Scientist: A phenylalanine on a loop is the only aromatic residue in this site on Protease Do-like 8, a chloroplast protein of flowering plants (Mesangiospermae). The binder is a nanobody, numbered sequentially rather than by an antibody scheme.

The target, possibly a single domain: MSYACQVVRAGLNIEIAPDLIANQLNVRNGALILQVPGNSLAAKAGLLPTTRGFAGNIVLGDIIEAVDGKPVRSKADLYKALDNYNIGDEVRLKIRRGNENMELSIALEEKDS

The starting nanobody: QVQLVESGGGLVQPGGSLRLSCAASGFTLSSGNSYWVRQAPGKGPEWLSHMSPDGGGIKYTDSVKGRFTISRDNAKNTLYLQMNSLKPDDTAVYYCVAADYDDSVELYWGQGTQVTVSS

Co-folded model of the target and the binder:
């Protein structure tokens, strides 16, 4: 605590696409990852940002579809699913990477504002 | 300057094998996650395989599991994909992708190498 008390929230420390942007990219279900900070636990776990391929085409990052079995259909669902967790808690993410589903475990950290 | 150069693609008959190489320069492959990705015409990219920085976290997509093997030679700073039992559906451009960790995760892509499996 430096100068003002702030509510400290547990999170993934990643940038999730707003629903409008996700829909424009044809992501109709889940929370699309846009950007992953290089020093995050998400980066260490291998979560993928949305990027451009060699030809400049958009290549979608990971899409979070569940947290510990709770379905995630949108950005808002993701944040709601994480409300009851603490920093350091480990969650099991179900993600879609391309056409395949997989699961990753990741510890939550202080949410970056 | 970061550069990834794939090689080893070509025309092969069904049931054949190829080994793809990805030589990296301007950074160390073992400092980050590495991937093989393929893209067939008219299809989205398919993330085939993943290797963690320490080389121990290896993953494959179901469509290639048991047929393809990712490996890395740290001394040559080179990533490999051994492809066995090739099928026509494996026809695609194959890309090497490597993560770099600065302010944000950056993915570097090679130019790709064409693999064509034709009877």
């Amino acid at each position: 605590m430096s100068y003002a008390c702030q509510v400290v929230r547990a999170g993934l420390n990643i940038e999730i696409a707003p629903d409008l942007i996700a829909n424009q990219l044809n992501v109709r279900n889940g929370a699309l990852i846009l950007q992953v900070p290089g020093n995050s636990l998400a980066a260490k776990a291998g979560l993928l940002p949305t990027t451009r391929g060699f030809a400049g085409n958009i290549v979608l990052g990971d899409i979070i579809e569940a947290v510990d079995g709770k379905p995630v259909r949108s950005k808002a669902d993701l944040y709601k699913a994480l409300d009851n967790y603490n920093i350091g808690d480990e969650v099991r993410l179900k993600i879609r990477r391309g056409n395949e589903n997989m699961e990753l475990s990741i510890a939550l950290e202080e949410k970056d504002s | 300057q970061v550069q990834l150069v794939e090689s080893g693609g070509g025309l092969v008959q069904p049931g054949g094998s190829l080994r793809l190489s990805c030589a990296a320069s301007g950074f160390t492959l073992s400092s980050g996650n590495s991937y093989w990705v393929r893209q067939a015409p008219g299809k989205g990219p398919e993330w085939l395989s993943h290797m963690s920085p320490d080389g121990g976290g290896i993953k494959y997509t179901d469509s290639v599991k048991g047929r393809f093997t990712i490996s890395r030679d740290n001394a040559k700073n080179t990533l490999y994909l051994q492809m066995n039992s090739l099928k026509p559906d494996d026809t695609a451009v194959y890309y090497c992708v490597a993560a770099d960790y600065d302010d944000s995760v950056e993915l570097y892509w090679g130019q790709g190498t064409q693999v064509t499996v034709s009877s």

How do they meet?

Colleague: Every structure and binding effect discussed here is a computed prediction rather than a measurement. That phenylalanine, target F54, lies against the binder's framework residues W109 and Q111. Nearby, target L48 is shared by binder Y35, W47 and L107. The binder's CDR3 loop runs along target V36 to G38, making two backbone hydrogen bonds.

Scientist: The first round is S104V+L107K, both in CDR3. What happens?

Colleague: Binder S104 skims target Q35 through G38, while L107 rests on target L48, P49 and T51. The variant comes out far behind in the prediction, with no reliable pose, so the starting design remains the incumbent. A charge on that largely nonpolar patch is a plausible cause, though valine may contribute.

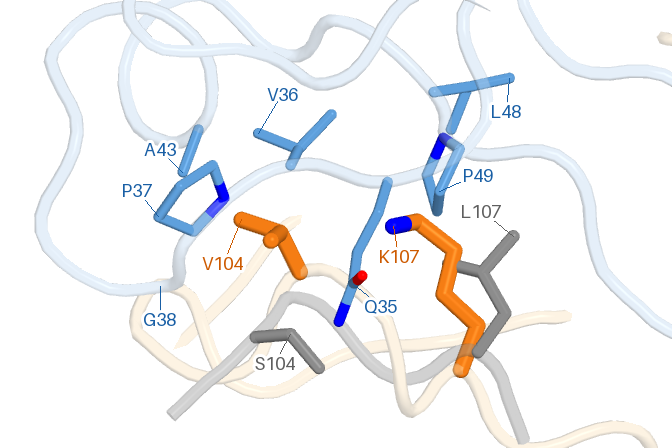
S104V+L107K near target Q35 through G38, L48 and P49, with old side chains gray, new ones orange and target residues blue. Here and below, any dashes link polar atoms that lie close in one sampled model; the description keeps to bonds found in a majority of the models.

Scientist: What about L107M alone, replacing the leucine on target L48, P49 and T51?

Colleague: The modelled interaction gets stronger, and this becomes the incumbent. Methionine covers the same three residues, so the contacts alone don't explain the gain. Its flexible, unbranched chain may fit them more comfortably while staying nonpolar.

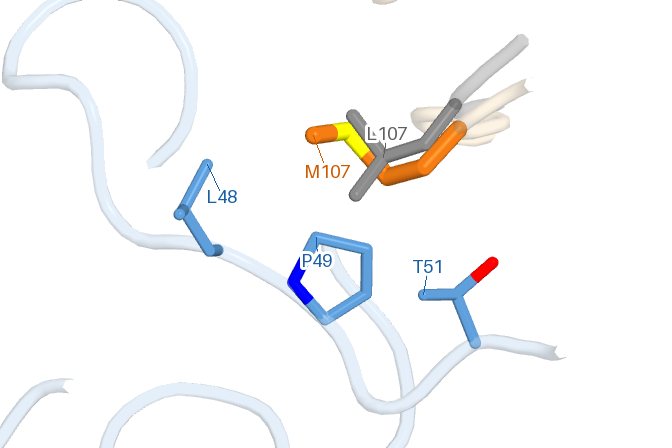
L107M beside target L48, P49 and T51.

Scientist: With M107 in place, how does Y101H+V105G fare in CDR3?

Colleague: Binder Y101 leans on target A43. Binder V105 nestles among target V36, A43 and P49, and its backbone hydrogen bonds to that of V36. The predicted effect is strongly negative, and no dependable pose emerges. Glycine removes the nonpolar side chain and loosens the loop, while histidine offers a smaller, more polar ring; either could be responsible.

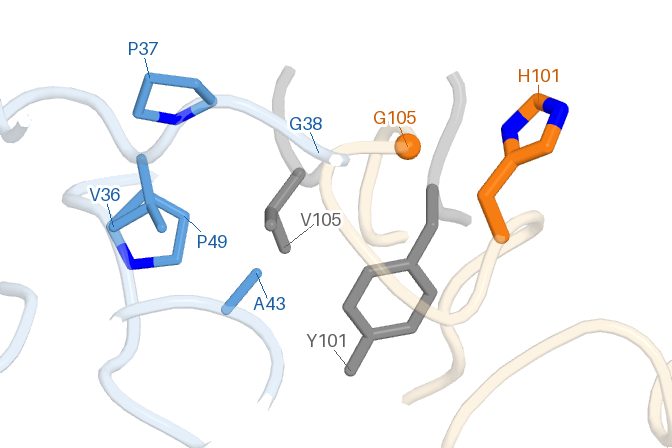
Y101H+V105G near target V36, A43 and P49.

Scientist: And Y35A+Y101A?

Colleague: Binder Y35, in CDR1, sits against target L48, and Y101 against target A43. This variant is predicted to bind far more weakly and cannot be placed with confidence. Alanine probably cannot reach the surfaces those rings cover, but the two losses can't be separated.

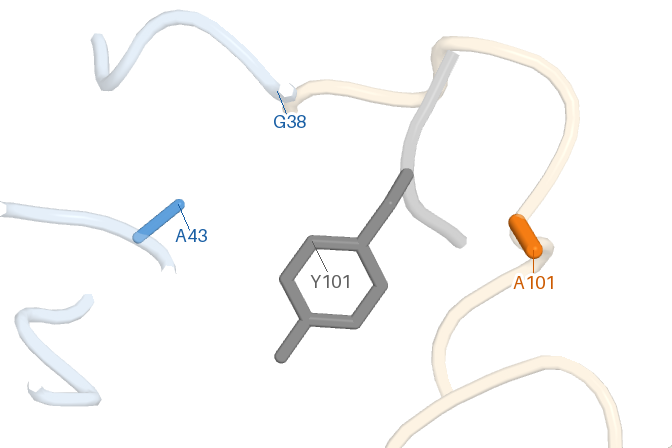
The Y101A mutation beside target G38 and A43.

Scientist: Binder S104 only grazes target V36, P37 and G38. What does S104G do?

Colleague: It falls far behind the incumbent in the prediction. Glycine grazes the same residues, and binder Y101 gains contact with target G38, but the backbone hydrogen bond between binder D103 and G38 disappears. Added flexibility may unsettle that neighboring bond, so a residue with little contact can still matter to loop shape.

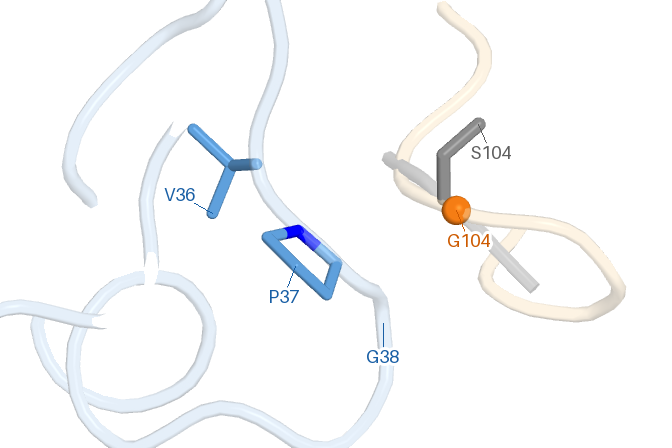
S104G alongside target V36, P37 and G38.

Scientist: How about D102F+V105Y, also in CDR3?

Colleague: Binder D102 just brushes target G38, while V105 fits against target V36, A43 and P49. The modelled interaction gets much weaker, leaving the pose uncertain. Tyrosine may be too large for valine's place, although exchanging aspartate for a hydrophobic ring could also disturb the loop.

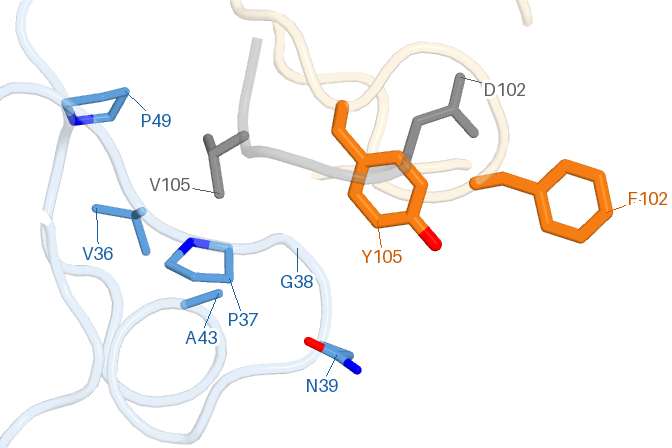
D102F+V105Y near target V36 through N39, A43 and P49.

Scientist: What does M107D do?

Colleague: It replaces the methionine lying across target L48, P49 and T51, and the predicted effect is large and negative. There is no trustworthy pose. Aspartate is short and charged, so it would probably give up nonpolar contact and shed water with no positive partner on that patch.

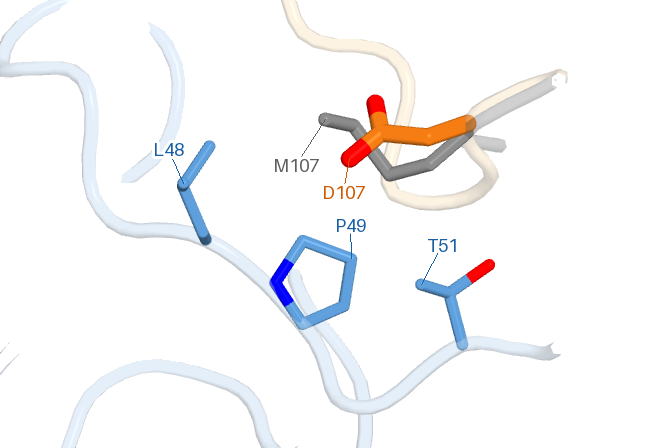
M107D beside target L48, P49 and T51.

Scientist: And Y101K+M107L, which restores the original leucine?

Colleague: In the incumbent, Y101 meets target A43, and M107 meets target L48, P49 and T51. The variant is predicted to bind much more weakly. The pose shifts, leaving K101 without a steady partner and L107 on T51 alone. Binder N33 gains a hydrogen bond to the target V36 backbone, and binder P45 reaches target V59. Binder W47 trades target R97 for T51, and both CDR3 backbone bonds are lost. Since leucine suits the starting pose, lysine is the likelier cause of the shift.

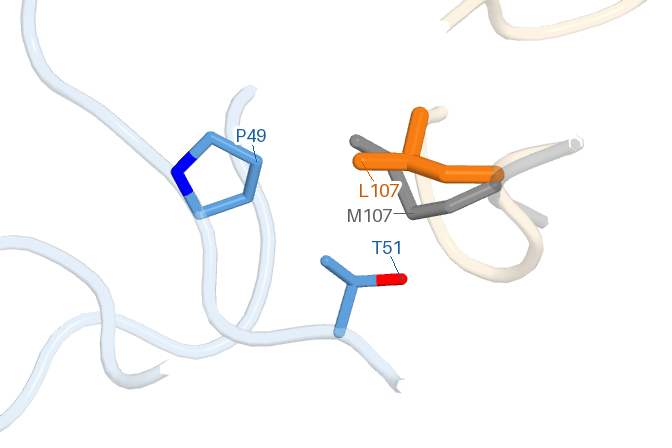
The M107L mutation near target P49 and T51.

Scientist: Over in CDR1, what comes of S34N?

Colleague: Binder S34 has no lasting contact with the target, and the predicted effect is about neutral. Asparagine makes none either, which probably explains the indifference. The incumbent keeps S34.

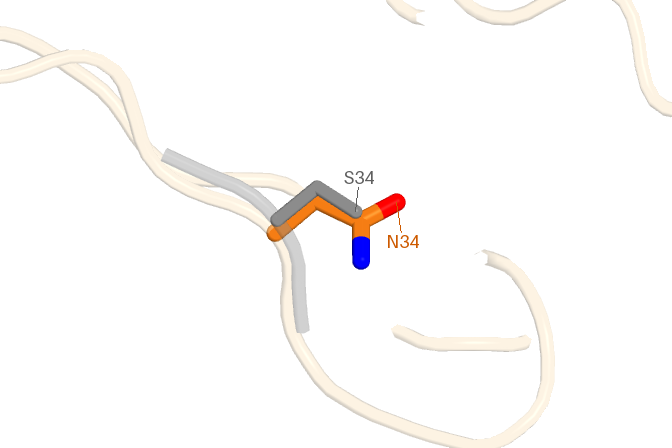
S34N, with no target residue close enough to draw.

Scientist: What does the round with Y101L+S104H show?

Colleague: Binder Y101 rests on target A43, and S104 lightly touches target V36 through G38. The pair comes out behind in the prediction. Histidine keeps those faint contacts, while leucine leaves A43 and merely brushes target G38. That lost contact may be the cost, though this round doesn't isolate it.

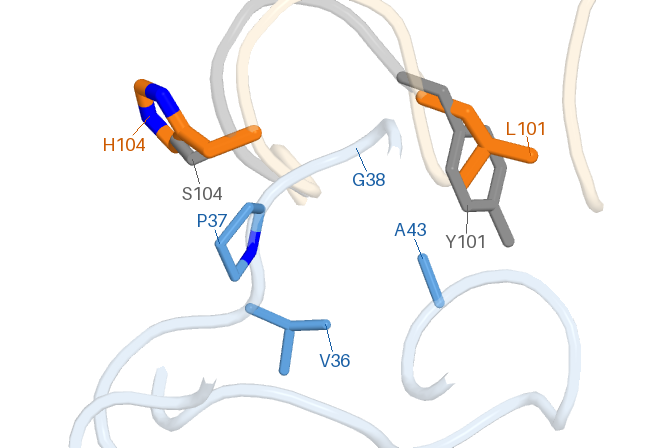
Y101L+S104H near target V36, P37, G38 and A43.

Scientist: How does Y101F+D103N compare?

Colleague: Binder Y101 contacts target A43, and D103 makes the backbone bond to target G38. Predicted binding is far weaker, without a credible pose. Both mutations are chemically modest, and asparagine could in principle keep a backbone bond, so the contacts don't explain this. The tyrosine hydroxyl or the aspartate charge might help organize the loop.

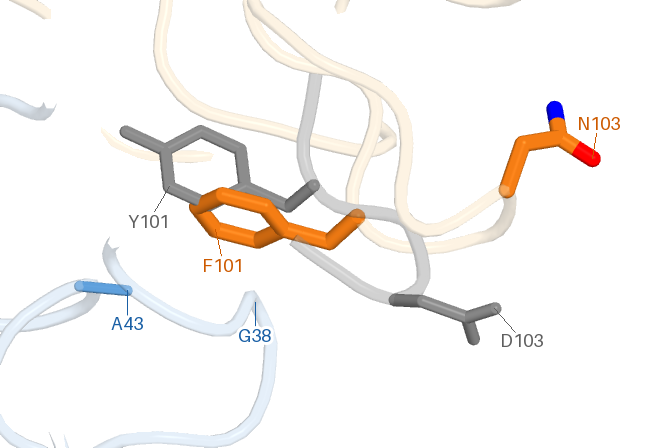
Y101F+D103N beside target G38 and A43.

Scientist: And D54S+S104N?

Colleague: Binder D54, in CDR2, has no steady target partner, while S104 skirts target V36 through G38. The modelled interaction weakens sharply, and the binder's placement is unresolved. Neither original residue has a substantial contact to lose, so an effect on the shape of either loop is only a guess.

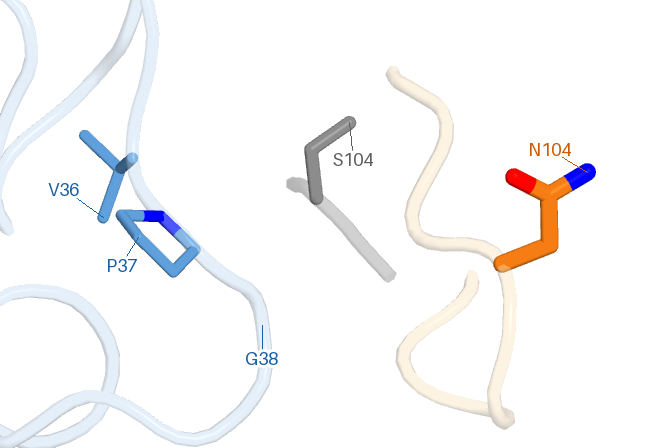
The S104N mutation alongside target V36, P37 and G38.

Scientist: What happens with Y35G+D103P?

Colleague: Binder Y35 covers target L48, and D103 bonds to the backbone of target G38. This pair lands far behind in the prediction, with no convincing pose. Glycine removes the ring, while proline restricts the backbone and lacks an amide hydrogen. Either could undermine the interface.

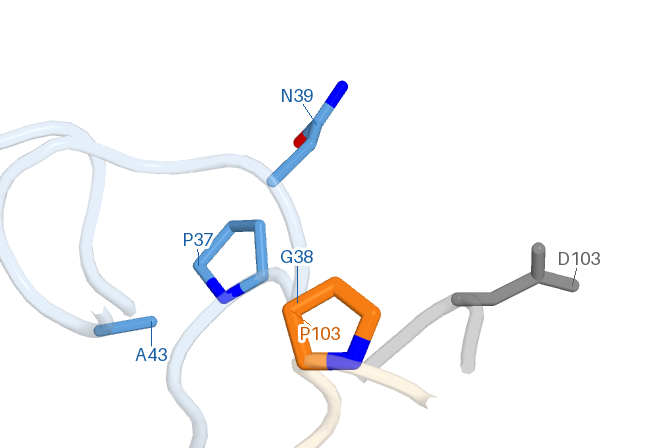
The D103P mutation near target P37, G38, N39 and A43.

Scientist: What about Y101D by itself, replacing the ring on target A43?

Colleague: The predicted effect is strongly negative, and no reliable pose remains. Here the loss belongs to position 101 alone. A short carboxylate is probably a poor substitute for a broad ring against alanine's methyl group.

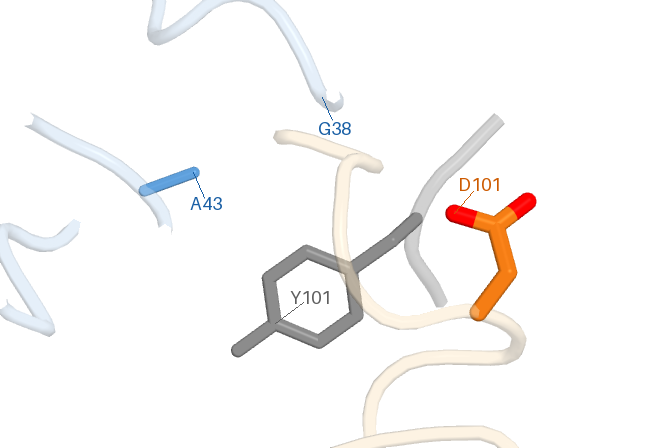
Y101D beside target G38 and A43.

Scientist: How do the neighboring mutations S104G+V105P fare?

Colleague: Binder S104 grazes target V36 through G38, while V105 supplies nonpolar contacts and the backbone bond to target V36. The variant is expected to bind far more weakly, and its pose is in doubt. S104G is already very costly alone, so proline's share is unknown, although it could disrupt that backbone pairing.

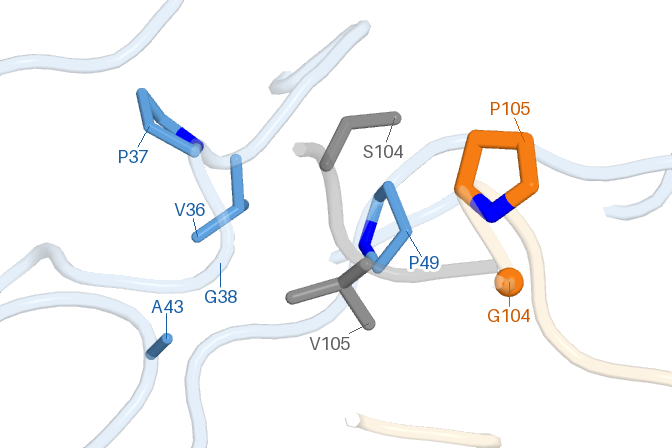
S104G+V105P near target V36 through G38, A43 and P49.

Scientist: And Y35R alone?

Colleague: It replaces the tyrosine against target L48, and the modelled interaction gets much weaker. No pose is dependable enough to show new contacts. Arginine has ample length, so the likely problem is a flexible, charged side chain where an aromatic face meets leucine.

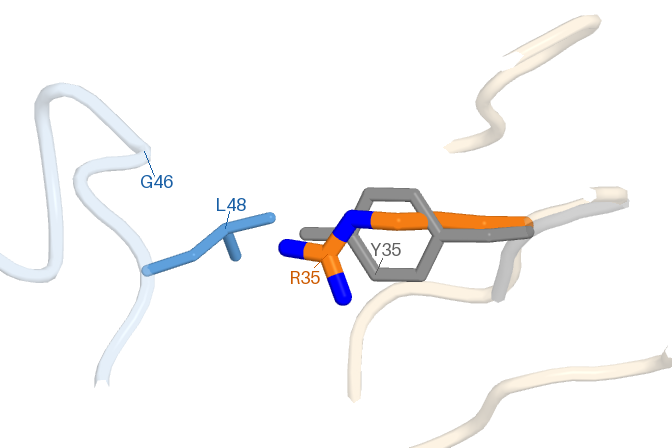
Y35R beside target G46 and L48.

Scientist: What does S104Q+E106R do in CDR3?

Colleague: Binder S104 only brushes target V36 through G38, and E106 has no persistent target contact. The pair is predicted to bind more tightly and becomes the incumbent. Q104 now lies against target Q35, while R106 still has no steady partner. Glutamine's longer reach may help, but the charge reversal could also act on the loop or at a distance, so neither mutation gets sole credit.

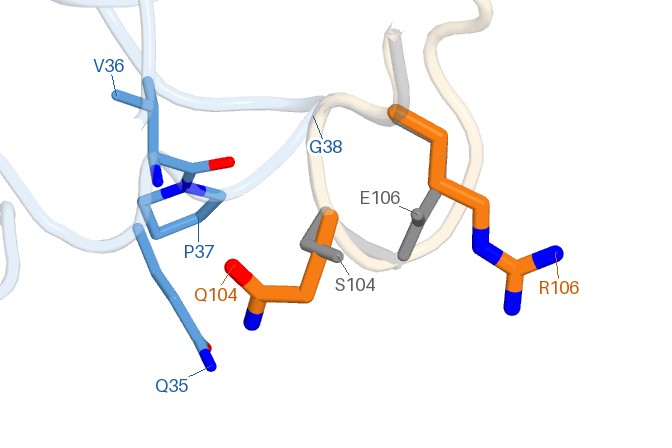
S104Q+E106R near target Q35, V36, P37 and G38.

Scientist: Which design comes out best overall?

Colleague: The one carrying S104Q+E106R+L107M. It is far ahead of the start in the prediction, with moderate confidence in its modelled interface, where the M107 backbone also hydrogen bonds to target T51.

Its sequence is: QVQLVESGGGLVQPGGSLRLSCAASGFTLSSGNSYWVRQAPGKGPEWLSHMSPDGGGIKYTDSVKGRFTISRDNAKNTLYLQMNSLKPDDTAVYYCVAADYDDQVRMYWGQGTQVTVSS

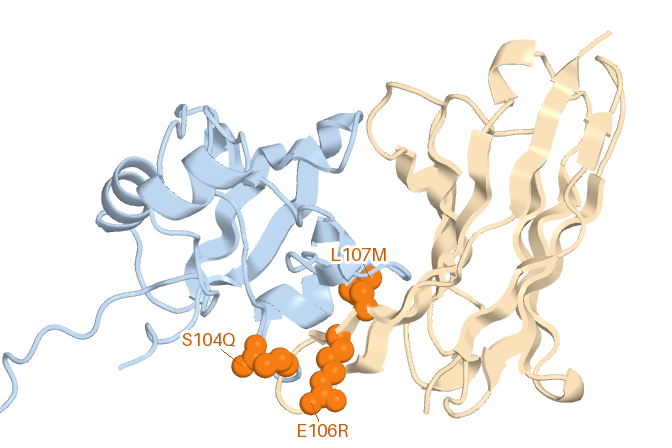
The whole final complex, with the target pale blue, the binder pale orange and side chains that differ from the start as orange spheres.

Scientist: So what does this target want from a binder?

Colleague: The predictions favor largely nonpolar cover for target L48, P49 and T51, with tyrosine at binder position 35 and methionine ahead of leucine at 107. They favor a CDR3 that keeps Y101 on target A43, a compact V105 against target V36 and P49, and the backbone bonds from binder D103 and V105 to target G38 and V36. Binder Q104, reaching target Q35, is favored together with R106.

The framework supplies the rest, with W47 on target L48 and R97, and W109 and Q111 on target F54, though no round tests these. The possible repulsion between binder E46 and target E100 is also untested.

The predictions disfavor arginine at binder position 35, aspartate at 101 or 107, and glycine at 104. Glycine, tyrosine or proline at 105 and replacements of D103 also look risky, although that evidence comes only from paired mutations.